Q: A tyrosine on the target sits amid a leucine, an aspartate and a phenylalanine of our starting binder. The target is a Mor transcription activator domain-containing protein from Saprospirales, possibly just one domain of it.

Target: MDGNRKHILDKFQEHLSENFDNWCRSQGVTKSDDRLVTYIIDQELIPPVQIQRYAILREYDKLSRQPAFQKSQSVNILAHRFNISERTVWNILKNGNMDGRKT

Starting minibinder: SDEITEEEFEEMVELFEEIAEEIEKNGKSGNTEAIIFAIVFAMIVLGEYEDENPELYDRLLDLLFKLVQ

How should I read what follows?

A: All structures and binding effects here are computed, and none is measured. Substitutions are always in the binder, and each trial is compared with the baseline, the best design so far.

Q: First is L15M/F37D/P54V/D62K. F37, in helix 2, lies against target Q13, L16, S17 and L36; D62, in helix 3, bonds to target Y54 and R58. The others contribute little contact. Is binding diminished?

A: Yes, sharply, in the prediction, and no reliable pose emerges. Burying aspartate among leucines and facing arginine with lysine are both plausible causes.

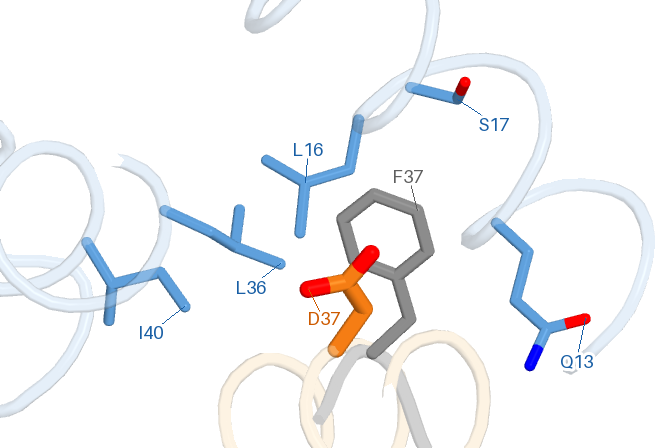
F37D laid onto the earlier pose near target L16 and L36, with the old side chain gray, the new orange and target residues blue. These views use one predicted model apiece and draw its polar contacts as dashes; the discussion ignores those that don't recur across predictions.

Q: In L56I/L64F/Q69E, L64 rests on target V37, Q69 grazes target R58 and L56 has no steady partner. Which ranks higher, variant or baseline?

A: The baseline is predicted to bind more strongly. The variant's placement is uncertain; phenylalanine may crowd target V37.

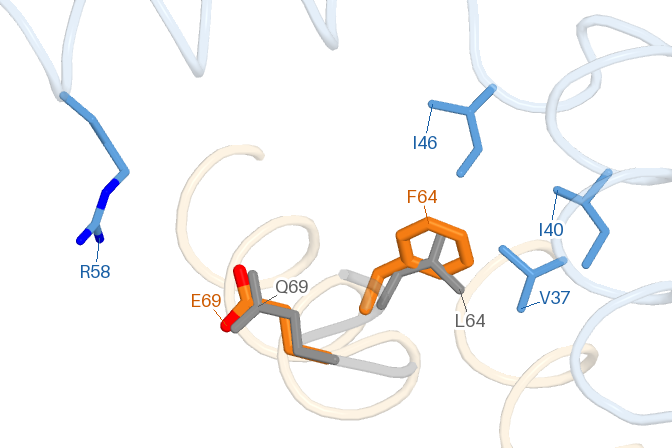
L64F/Q69E near target V37, I46 and R58.

Q: Y57L/L61R/D62I/F65M reworks helix 3. Y57 meets target Q50, while the others surround target Y54. Keep or drop?

A: Drop it; predicted binding suffers badly, with no dependable pose. Losing D62's polar bonds and F65's ring probably undermines this patch.

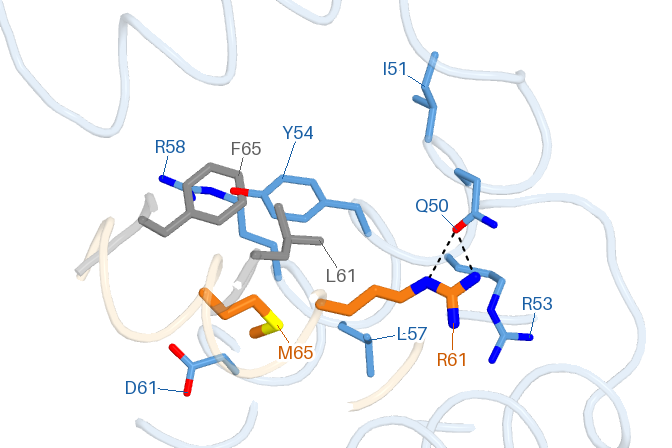
L61R/F65M near target Q50, I51 and Y54.

Q: Claim: E50L/P54I/F65L/V68I binds better. F65 contacts target I41, I51 and Y54, V68 contacts target D33 and V37, and the two loop residues are peripheral. Agree?

A: Disagree; it is modelled as far worse and cannot be placed confidently. Leucine may underfill F65's space, though it is not tested alone.

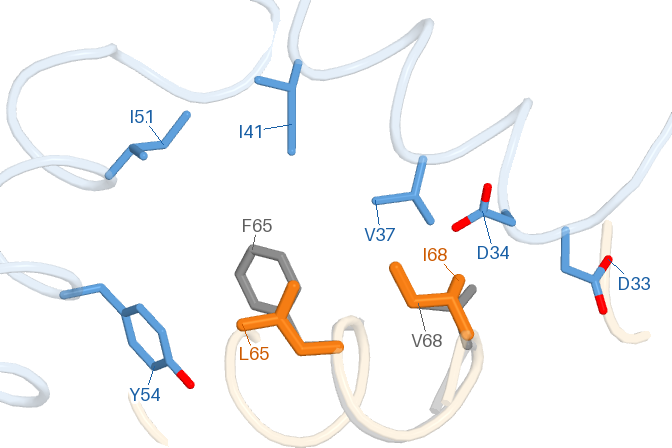
V68I/F65L near target V37, I41 and Y54.

Q: Would E33I/A38R/E55K improve our hit? E33 pairs with target K31 but sits near negative target D21. A38 skims target L9 and Q13, and E55 target N97.

A: No, a predicted setback, with an unsettled pose. The salt bridge cannot survive, and arginine may be too large at 38.

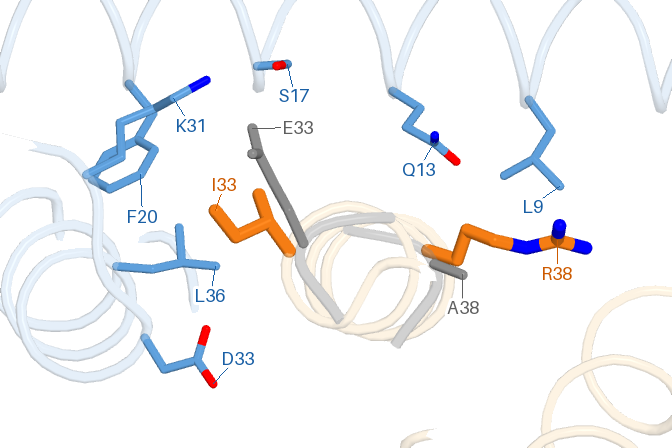
E33I/A38R near target L9, Q13 and K31.

Q: Your call on E33D/F37H/Y57R/L61I? These residues meet target K31, L16, Q50 and Y54, respectively.

A: Cut; computed binding worsens, and the pose is unreliable. Polar histidine may suit the target's leucines poorly, but any of the four could contribute.

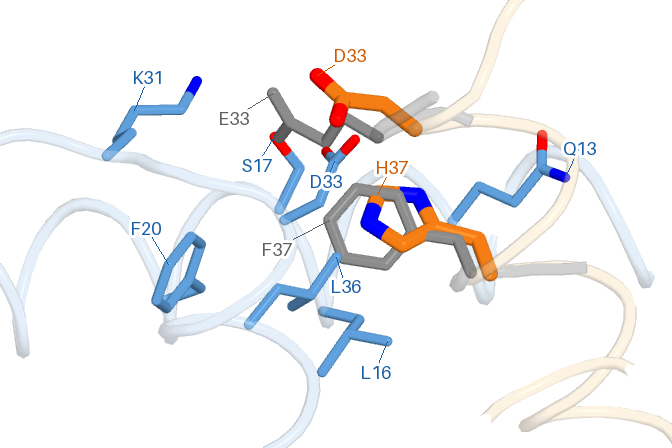
F37H/E33D near target L16, K31 and L36.

Q: E33M/F37I/G47E revisits the partners of target K31 and L16, plus a helix 2 glycine without steady contact. Is binding diminished?

A: No, it is predicted to be greatly enhanced, and this becomes the baseline. M33 spreads over target F20, K31, S32, D33 and L36, I37 adds target F12, and E47 reaches target P47. Methionine probably trades conflicting charges for nonpolar contact, though the three share the credit.

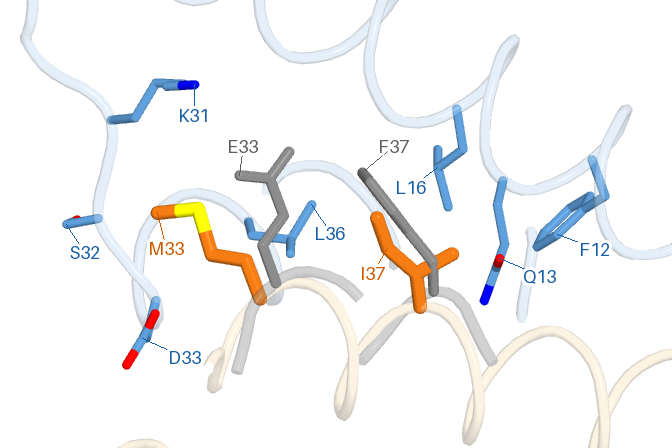
F37I/E33M near target F12, L16, K31 and L36.

Q: Rank E47F/Y57F/L61F against the new baseline, where E47 touches target P47, Y57 target Q50, and L61 target Q50 and Y54.

A: The baseline is expected to bind more strongly. F47 adds target Q50 and F61 reaches target I46 and I51, but binder V40 loses target L45. The extra bulk may shift helix 2.

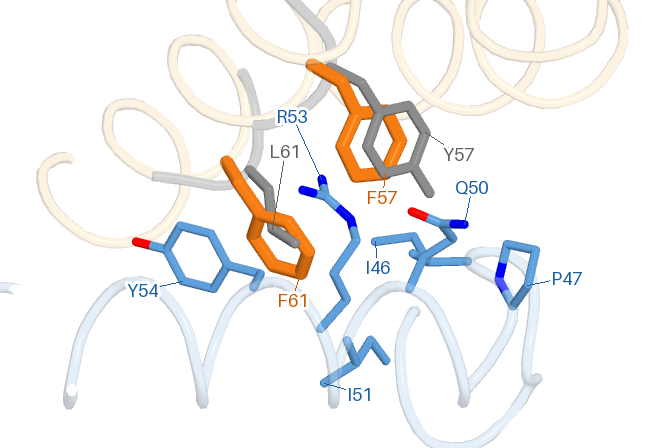
L61F/Y57F near target I46, Q50, I51 and Y54.

Q: Keep or drop T32R/V40W/D62V? T32 touches target D33, V40 nestles among target F12, I40 and L45, and D62 holds target Y54 and R58.

A: Drop it; modelled binding falls steeply, leaving no trustworthy pose. Tryptophan probably overfills the hollow, and valine cannot make D62's bonds.

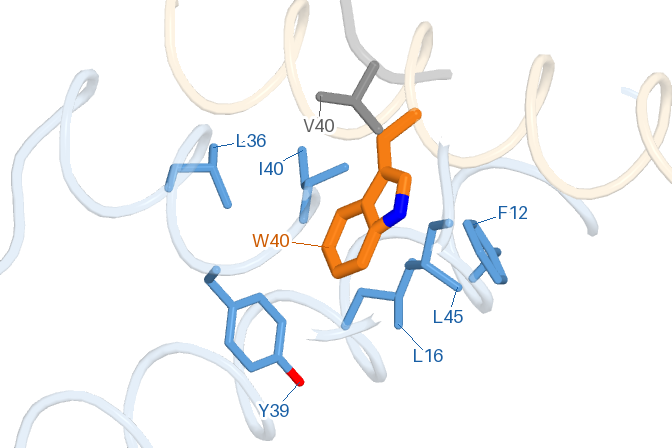
V40W near target F12, I40 and L45.

Q: Claim: F41M/Y57F binds better. F41 covers target I8, L9 and F12, and Y57 meets target Q50. Agree?

A: Disagree; it is predicted to be much worse. F57 retains target Q50, but M41 loses target I8, and binder I37 slips off target F12. That suggests the ring at 41 matters, though Y57F is not excluded.

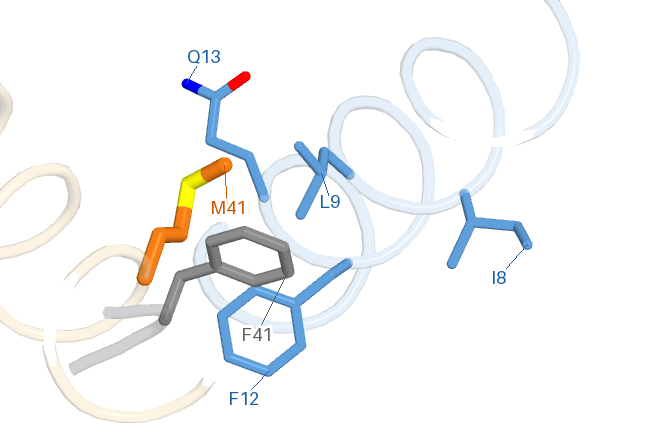
F41M near target I8, L9 and F12.

Q: Would E8A/I37L be an improvement? E8, in helix 1, pairs with target R5, and I37 spans target F12, Q13, L16, S17 and L36.

A: No, a computed setback. A8 gives up the salt bridge, and L37 loses target F12 and S17. Charge, shape or both could be responsible.

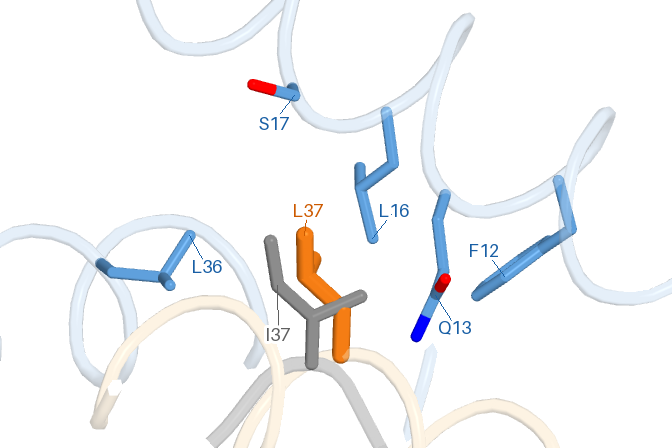
I37L near target F12, L16 and L36.

Q: Your call on E8Q/M43K/L61W/L64F? E8 pairs with target R5, M43 leans on target I46, L61 on target Q50 and Y54, and L64 brushes target V37 and I46.

A: Cut; predicted binding worsens severely, without a credible pose. Lysine beside isoleucine and two bulky rings may all fit badly.

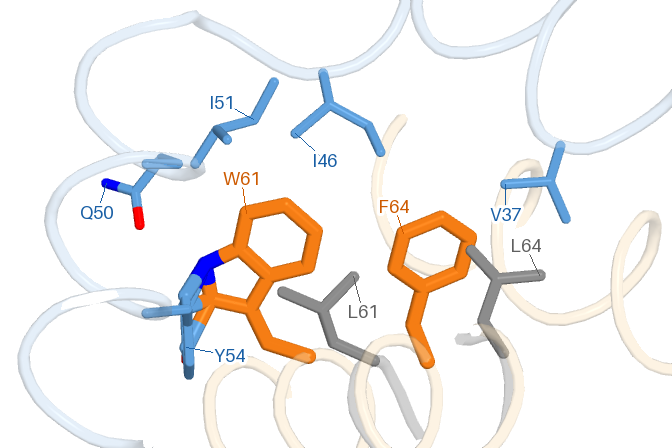
L61W/L64F near target V37, I46 and Y54.

Q: In I4K/E55K, I4 has no steady partner and E55 grazes target M98 and D99. Is binding diminished?

A: No, it is essentially unchanged in the prediction, so the baseline stays. Neither lysine engages the target, which probably explains the tolerance.

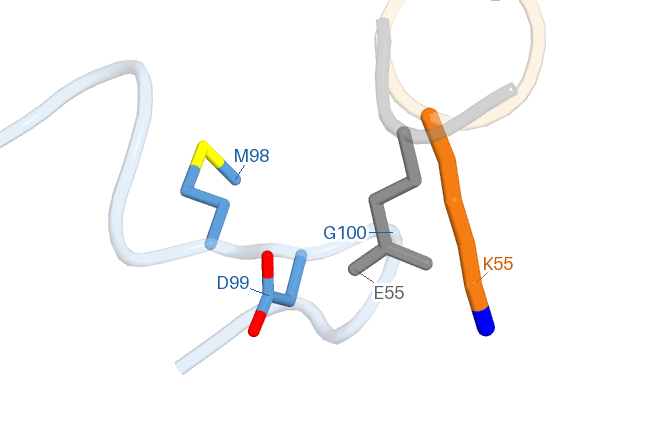
E55K near target M98, D99 and G100.

Q: Rank E47D/L61Y against the baseline. E47 lies on target P47, and L61 on target Q50 and Y54.

A: The baseline is predicted to be far stronger, and the variant's pose is doubtful. Aspartate may fall short, or tyrosine may crowd its neighbours.

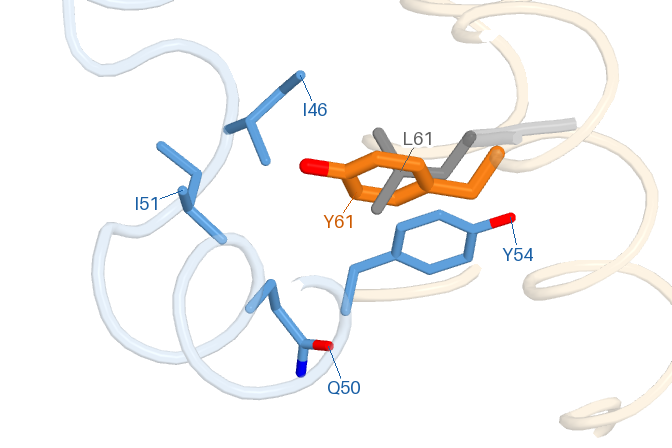
L61Y near target I46, Q50 and Y54.

Q: Keep or drop E47P/E55A/V68H? E47 meets target P47, E55 is peripheral, and V68 rests on target D33 and V37.

A: Drop it; expected binding suffers heavily, with no secure placement. Proline could distort helix 2, and histidine may fit poorly against target V37.

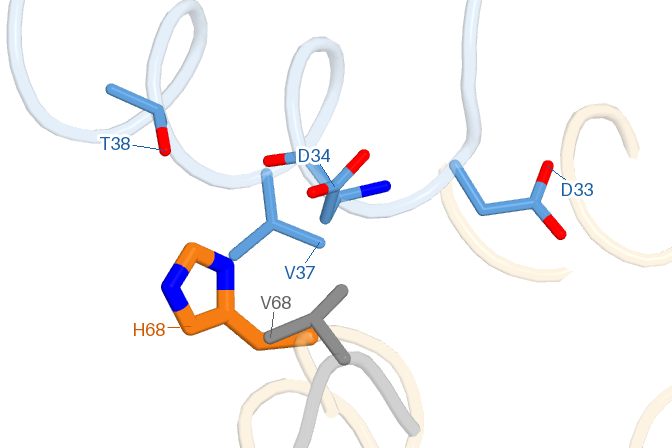
V68H near target D33, D34 and V37.

Q: Claim: M12F/V40A/I44V/P54Y binds better. M12 touches target R5, V40 target F12, I40 and L45, and I44 target F12. Loop residue P54 has no steady contact. Agree?

A: Agree; it is predicted to bind better and becomes the baseline. Binder F12 reaches target R5 and I8, and binder Y54 meets target R53 and L57. A40 keeps target F12 and I40, while V44 moves to target L45. Smaller central side chains may let helix 2 settle while the rings extend the edges, but no substitution is isolated.

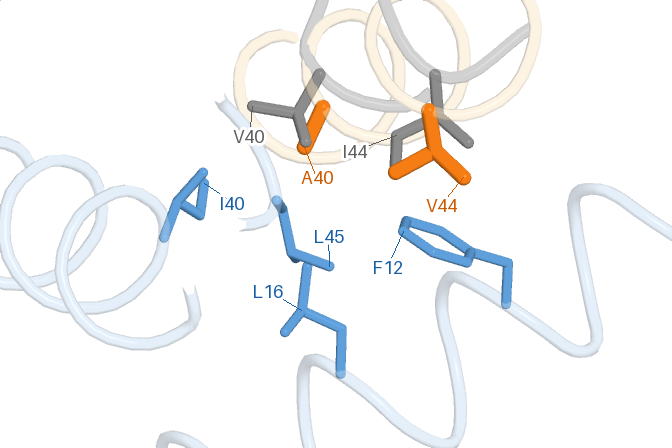
V40A/I44V near target F12, I40 and L45.

Q: Would M33F/L61Q improve on that? M33 contacts target K31, S32, D33 and L36, and L61 target I46 and Y54.

A: No, a large predicted setback, with the pose unresolved. A rigid ring may not follow methionine's path, and glutamine brings polarity to a nonpolar contact.

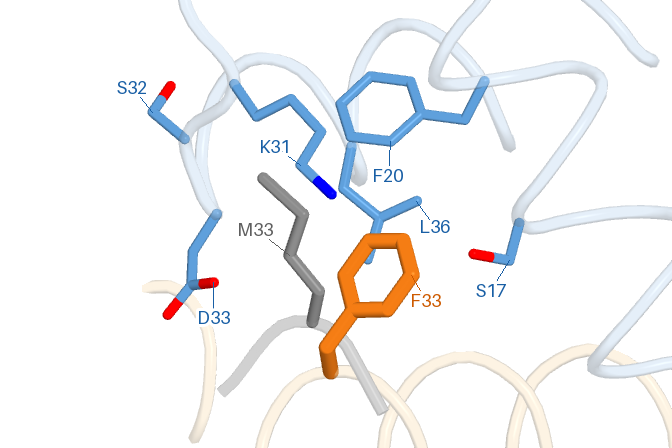
M33F near target K31, D33 and L36.

Q: Your call on L15D/N53D? L15, in helix 1, lies against target R5, and loop residue N53 has no steady partner.

A: Keep; modelled binding improves, giving a new baseline. D15 forms a salt bridge with target R5 and touches target M1, while D53 stays unengaged. Binder E47 gains a hydrogen bond to target Q50, and binder D58 regains a salt bridge with target R53. Charge pairing at 15 is the likeliest reason, though N53D may help indirectly.

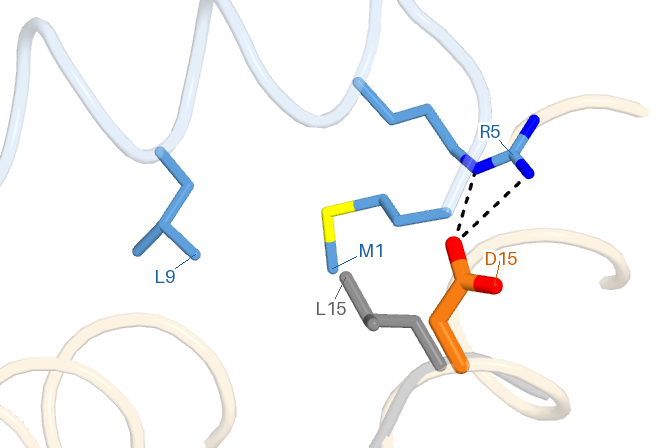
L15D near target M1, R5 and L9.

Q: Which design is best overall?

A: That one, carrying E33M/F37I/G47E, M12F/V40A/I44V/P54Y and L15D/N53D. It is predicted to bind far better than the start, with a confidently modelled interface.

Final design: SDEITEEEFEEFVEDFEEIAEEIEKNGKSGNTMAIIIAIAFAMVVLEEYEDEDYELYDRLLDLLFKLVQ

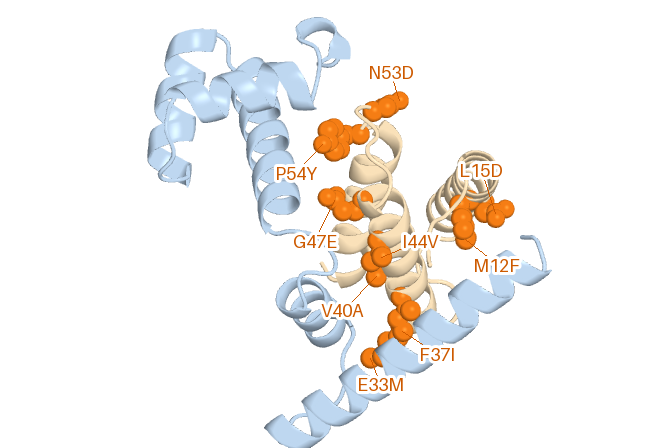
The final complex, with the target pale blue, the binder pale orange and changed side chains as orange spheres.

Q: What does this target want from a binder?

A: The predictions favor a nonpolar helix 2 face: flexible M33 by target L36, branched I37 by target L16, aromatic F41 over target I8, L9 and F12, and small A40 and V44 beside them. On helix 3, they favor L61 and F65 against target Y54, with V68 on target V37.

Acids suit the positive rim, with binder E11 and D15 at target R5, D58 at target R53, and D62 at target R58. Binder E47 supplies a hydrogen bond to target Q50.

The predictions argue against polar residues at binder 37 or 61, large rings at 40, 61 or 64, and replacing F41, D62 or F65. Because every trial combines substitutions, each single-position preference remains an inference.